The target was the Enkurin domain of human enkurin. Its binding site combined helical surfaces, bearing both hydrophobic and charged side chains, with a loop and the C-terminal tail.

Target sequence: KRNEEIKKAQEDYDRYIQENLKKAAMKRLSDEEREAVLQGLKKNWEEVHKEFQSLSVFIDSIPKKIRKQRLEEEMKQLEHDIGIIEKHKIIYI

Starting minibinder, 93 residues: SDEEVRRLRRELLRRLREYARAAGPRSIVIEGPPDASEAEPLEDAVAIVRILLRLKRAGLITLEPSPPEASRDSVEAHPSDNGNIVWTFSVAN

Co-folded model of the target and the binder:
Amino acid sequence: KRNEEIKKAQEDYDRYIQENLKKAAMKRLSDEEREAVLQGLKKNWEEVHKEFQSLSVFIDSIPKKIRKQRLEEEMKQLEHDIGIIEKHKIIYI
Amino acid sequence: SDEEVRRLRRELLRRLREYARAAGPRSIVIEGPPDASEAEPLEDAVAIVRILLRLKRAGLITLEPSPPEASRDSVEAHPSDNGNIVWTFSVAN
């Protein structure tokens, strides 16, 4: 009986999704598009990381300390964004 | 909490509406774990839309505007075959 309720709910969901896809003409982000997004984010991270490394040897001024902090924050944001895209293998838009 | 979910829902729907006016996505469908509150998929959806629009503006990806079909803003949740919850976030107009 519980299995029948779960099976019914899954069937209702499948019908709902197909109706929404037809009505909205939603596009699944392809594996190629997801990979392009990931590579763009990773390239940005690498660029920021390279600049961060160029500053980390000697911090001798307040502007350099502020720049280093901003680069750290930017890397953390990019790491978070990469994680979000990796987490969601299936995205319709 | 309920207040945090309402805030995130308003922010996502506002962002989606702004993006739809700029030829961005009008809705998004993603999966989340079965026991997560609505706040987690909402946060992820906001991040995904921001990421995709930024990359579209940079010319790194192409996003097509969704056809207008929704009569009202909506947040829907349905179980999937693998035990996850499929969340659909849409804006009217």
């Amino acid at each position: 009986k519980r299995n029948e309720e779960i099976k019914k709910a899954q069937e209702d969901y499948d019908r709902y999704i197909q109706e929404n896809l037809k009505k909205a003409a939603m596009k699944r982000l392809s594996d190629e598009e997801r990979e392009a997004v990931l590579q763009g984010l990773k390239k940005n991270w690498e660029e920021v990381h390279k600049e961060f490394q160029s500053l980390s040897v000697f911090i001798d001024s307040i502007p350099k300390k502020i720049r280093k902090q901003r680069l750290e924050e930017e890397m953390k944001q990019l790491e978070h964004d990469i994680g979000i895209i990796e987490k969601h293998k299936i995205i319709y838009i | 909490s309920d207040e945090e979910v309402r805030r995130l829902r308003r922010e996502l729907l506002r962002r989606l509406r702004e993006y739809a006016r700029a030829a961005g996505p009008r809705s998004i469908v993603i999966e989340g774990p079965p026991d997560a509150s609505e706040a987690e998929p909402l946060e992820d959806a906001v991040a995904i839309v921001r990421i995709l629009l930024r990359l579209k503006r940079a010319g790194l990806i192409t996003l097509e505007p969704s056809p207008p079909e929704a009569s009202r803003d909506s947040v829907e949740a349905h179980p999937s075959d693998n035990g996850n919850i499929v969340w659909t976030f849409s804006v009217a107009n």

All complexes described here were modeled, and every binding outcome was computed from them rather than measured.

Initially, the binder's first strand lay along the target's tail, while its second helix set hydrophobic side chains against the target's helices and formed salt bridges with target D81 and K87. Each variant was made from, and compared with, the working design, meaning the best design up to that point.

V29L+E69Y+S80W was predicted to bind far more weakly. Binder L29 kept its backbone hydrogen bond to target Y92, Y69 made no steady contact, and W80 on the second strand met target Y13 and Y16. The pose shifted, shedding contacts with target I84, I91 and I93, so the added bulk may have drawn the binder out of position.

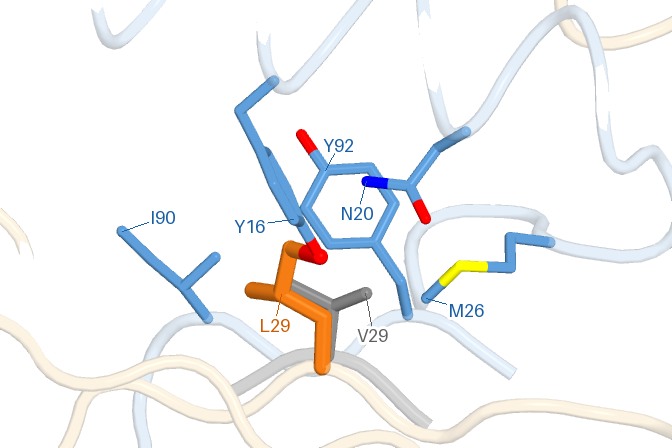
V29L near target Y16, M26 and Y92, with the old side chain gray, the new one orange and target residues blue. Dashes in these pictures mark polar contacts in a single prediction; a bond that most other predictions lack is treated as absent in the text.

E76L was predicted to be neutral. This second-strand position exchanged a hydrogen bond to target Y16 for nonpolar contact with Y16 and I17, apparently an even trade, and the swap was not kept.

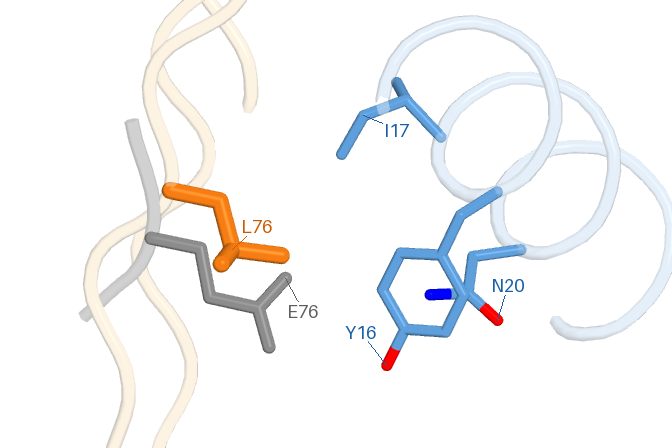
E76L beside target Y16, I17 and N20.

With I28L+I51T+H78S, predicted affinity decreased sharply. Binder I28 had rested against target I91 and I93, I51 against L41, D81 and I85, and H78 against Y13. The variant could not be placed reliably, leaving the cause uncertain, although polar threonine may have suited the largely hydrophobic surroundings of position 51 poorly.

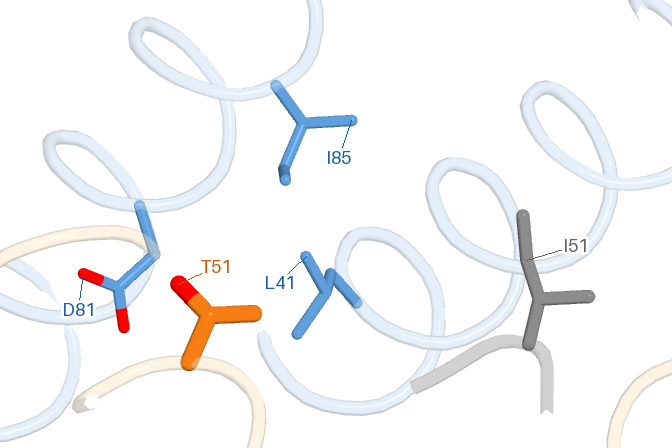
I51T with target L41, D81 and I85, the old binder overlaid on the new pose.

S27Y+D44P+S80T was computed to be strongly unfavorable, and no dependable complex emerged. Binder S27 had touched target M26, and S80 had grazed Q10. Binder D44 had done more, contacting target I84, hydrogen bonding to H88 and pairing with K87. Proline was the likeliest culprit, since it lacks that charge and tends to disrupt helices.

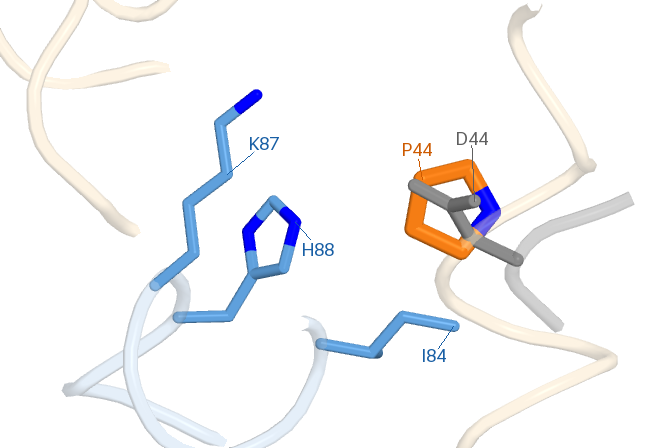
D44P near target I84, K87 and H88.

V29S+I51V+L55F was predicted to bind more tightly and became the working design. Binder S29 gave up packing against target Y92 but kept their backbone hydrogen bond. On the second helix, the shorter V51 lost target I85, while F55 reached beyond V37 to G40 and L41. Binder E64 also gained a salt bridge to target K27. No single swap could be credited.

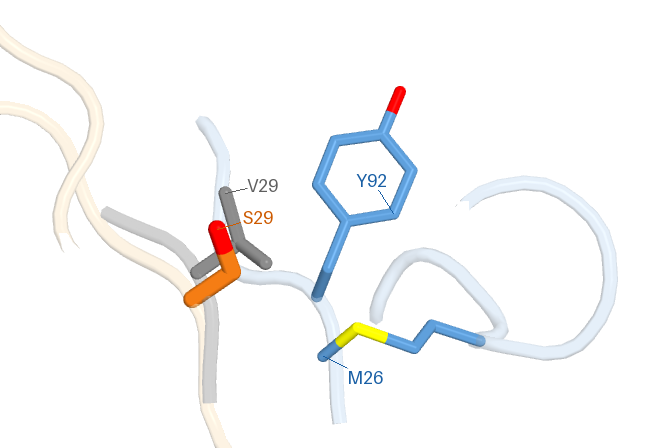
V29S beside target M26 and Y92.

R54E+F55M+S74R left predicted affinity about the same and was set aside. Binder M55 covered the same target residues as phenylalanine, consistent with one hydrophobic side chain substituting for another. Binder E54 lost only glancing contacts, and R74 approached the like-charged target K23 without an evident net penalty.

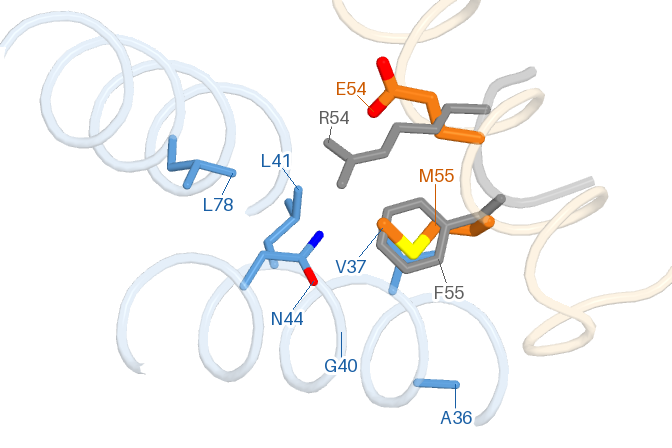
F55M and R54E with target V37, G40, L41 and N44.

S27A+S29A+S90T performed comparably to the working design in silico and was not adopted. Both first-strand alanines touched target M26, and binder T90 preserved a hydrogen bond to target K22. The bond from position 29 to target Y92 survived, as expected for one made by the backbone.

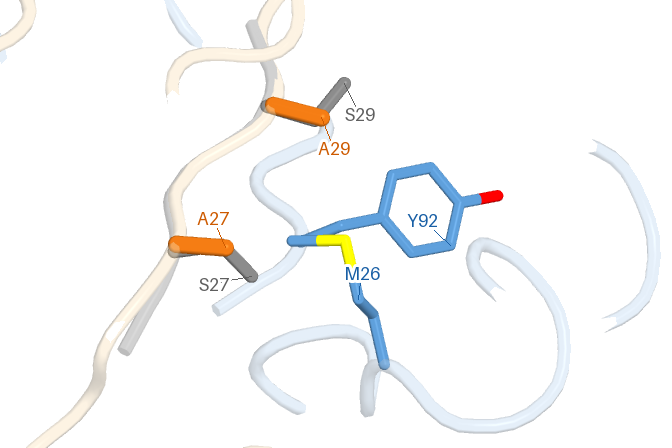
S29A and S27A near target M26 and Y92.

I48V+V51R+I61K was predicted to be highly deleterious. Binder I48 had nestled among target I84, H88 and I91, V51 against L41 and D81, and loop residue I61 against E33 and V37. Modeling gave no trustworthy arrangement, but shortening one hydrophobic side chain and replacing two with charges plausibly undermined the interface, since burying charge is costly.

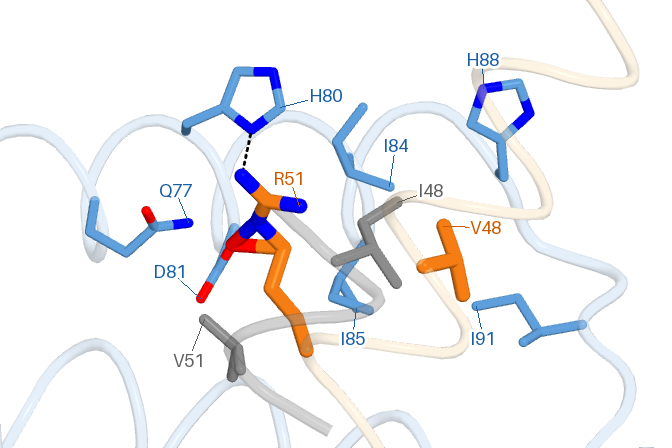
I48V and V51R with target D81, I84, I85, H88 and I91.

D44I+I48Y+F55V underperformed badly in silico. Binder I44 still touched target I84 and H88 but could form neither the salt bridge to K87 nor the hydrogen bond to H88, and binder E40 lost its bridge too. The larger Y48 reached target L29 and I85, while V55 only brushed V37. Losing the polar anchors may have outweighed the new packing.

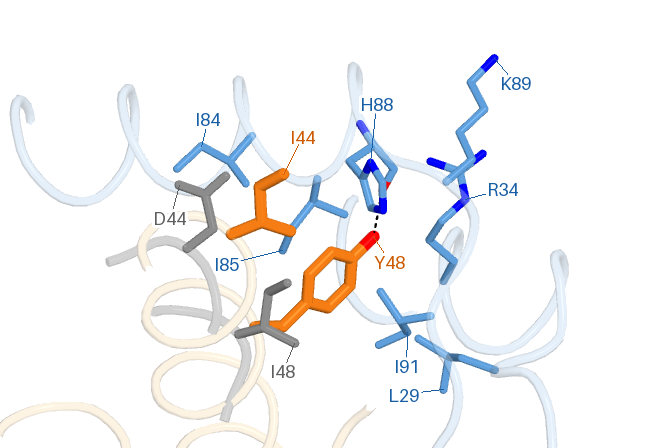
I48Y and D44I among target L29, I84, I85, H88 and I91.

With F55A alone, predicted affinity increased, and the swap was carried forward. Alanine lost the ring's contacts with target G40 and L41 and scarcely reached V37. However, binder V51 regained target I85, and binder L52 regained target I93. Removing the ring perhaps let the rest of the helix settle more closely.

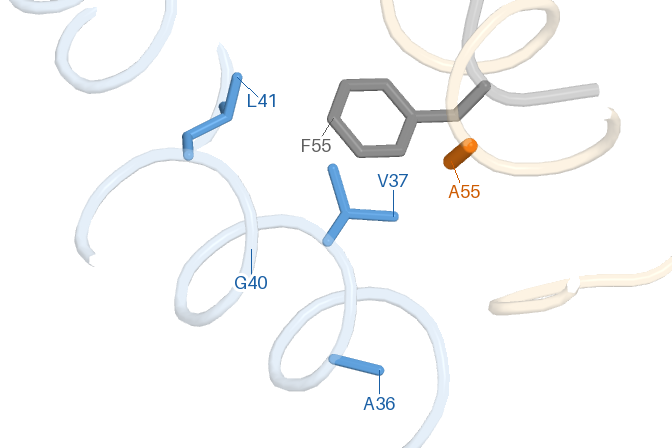
F55A facing target A36, V37, G40 and L41.

I28L was computed to be neutral and was not retained. Isoleucine had lain against target I91 and I93, whereas leucine only skimmed the tail. This tolerance suggested that I28L had not been the main liability in I28L+I51T+H78S, though the working design had since changed.

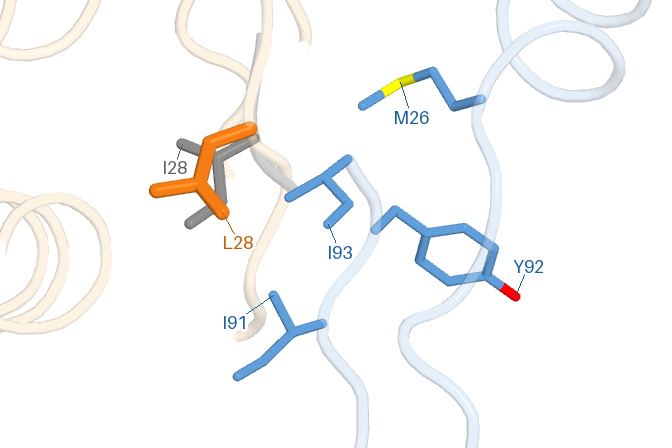
I28L beside target M26, I91, Y92 and I93.

For E40Y+I48T+R50H, predicted affinity decreased steeply. On the binder's second helix, Y40 replaced a salt bridge to target K87 with a hydrogen bond and packing, H50 lost the bridge to target D81, and T48 kept target I91 but lost I84 and H88. Charge pairing and hydrophobic cover eroded together, so their effects could not be separated.

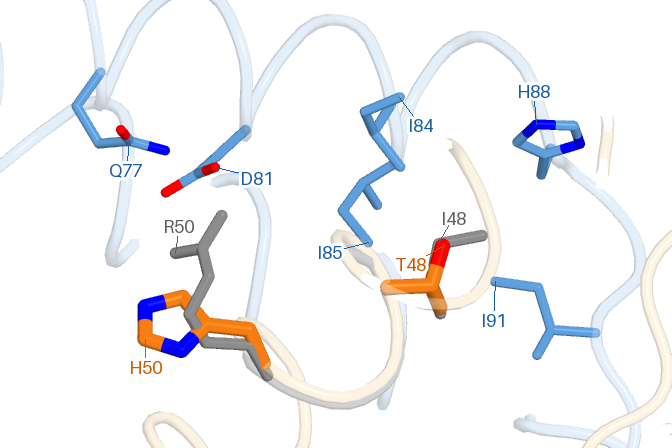
I48T and R50H with target D81, I84, H88 and I91.

H78Y made little difference to predicted binding, so the working design stood. Histidine had no steady partner at this stage, and tyrosine reached target I17. As with E76L, extra packing from the second strand seemed to add little.

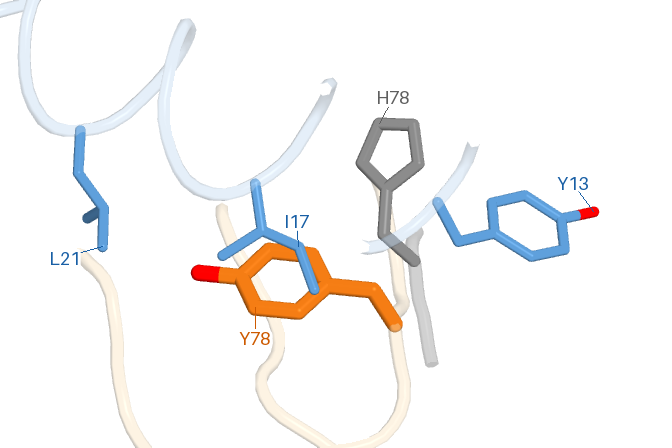
H78Y near target Y13, I17 and L21.

S29F+V51T+P79V was predicted to bind more weakly. Binder F29 added packing against target K22, K23 and Y92, T51 lost target D81 while staying against L41 and I85, and V79 remained marginal. A hydroxyl among hydrophobic neighbors may have been costly, as suspected for I51T, though the bulky ring at 29 could also have contributed.

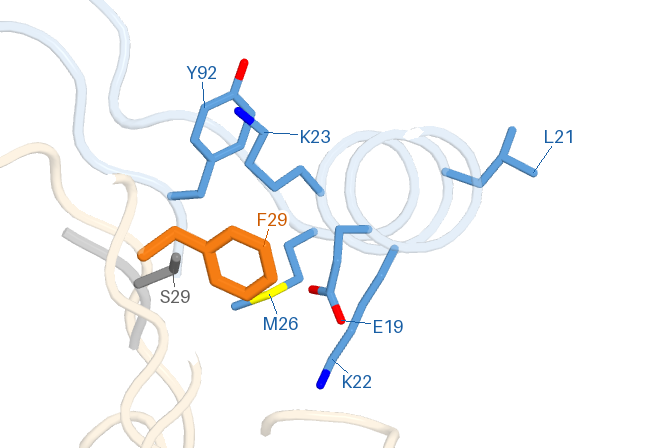
S29F among target K22, K23, M26 and Y92.

P25I+A55F+L60V was predicted to be slightly beneficial and became the working design. In the binder's loops, I25 kept proline's contact with target I93, and V60 settled against target A36. Binder F55 again covered target V37, G40 and L41, and R54 gained a hydrogen bond to N44. Because removing this ring had earlier been favorable, its value may have depended on its neighbors, or the loop swaps may have offset its cost.

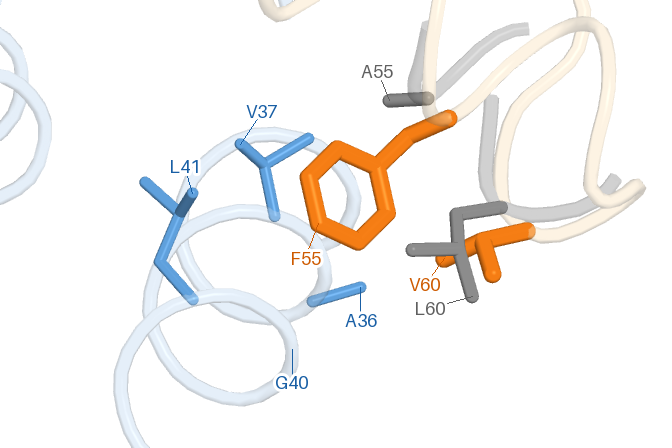
A55F and L60V facing target A36, V37, G40 and L41.

V51F+E64Q+H78R was computed to be unfavorable. Binder F51 reached further, adding target V37, I84 and I85, but binder A47 and R54 lost their contacts, possibly through crowding. Meanwhile, Q64 gave up the salt bridge to target K27, and R78 brought positive charge near target K23. Any of these could have contributed.

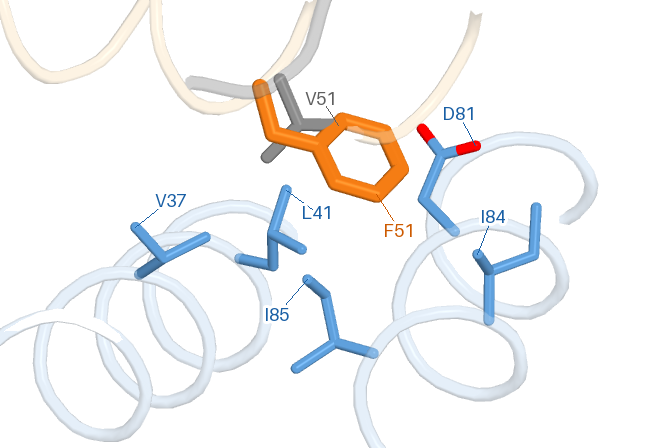
V51F among target V37, L41, D81, I84 and I85.

The best design overall carried P25I+V29S+I51V+L55F+L60V and was predicted to bind far more tightly than the start.

Final sequence: SDEEVRRLRRELLRRLREYARAAGIRSISIEGPPDASEAEPLEDAVAIVRVLLRFKRAGVITLEPSPPEASRDSVEAHPSDNGNIVWTFSVAN

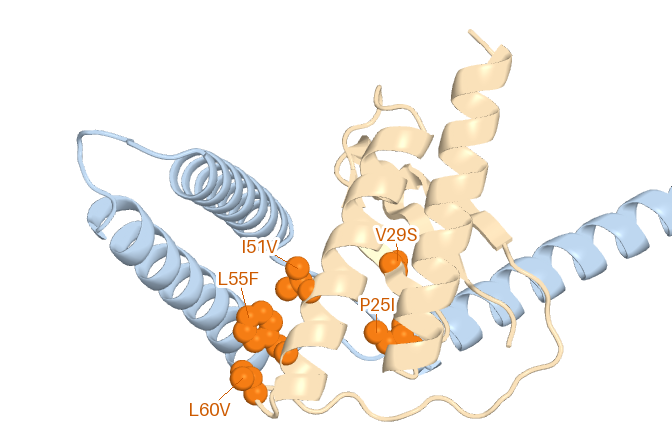
The final complex, with the target pale blue, the binder pale orange and side chains that differ from the start as orange spheres.

The predictions favored a binder whose second helix carried a hydrophobic center flanked by complementary charges. That meant isoleucine at binder position 48 against target I84, H88 and I91, and a modest aliphatic residue such as valine at 51 against target L41. Around them, binder E40 and D44 paired with target K87, and R50 with D81. Most of this evidence came from combined swaps, so it supported the pattern more firmly than any single choice.

Along the target's tail, the favored designs kept hydrophobic residues at binder positions 25, 28 and 30, with a small residue at 29 bonding through its backbone to target Y92. Binder position 55 accepted alanine, methionine or phenylalanine depending on context, while added packing at 76 or 78 brought no predicted gain. The predictions argued against proline in the second helix, loss of its salt bridges, and polar, charged or oversized side chains at binder positions 48 and 51.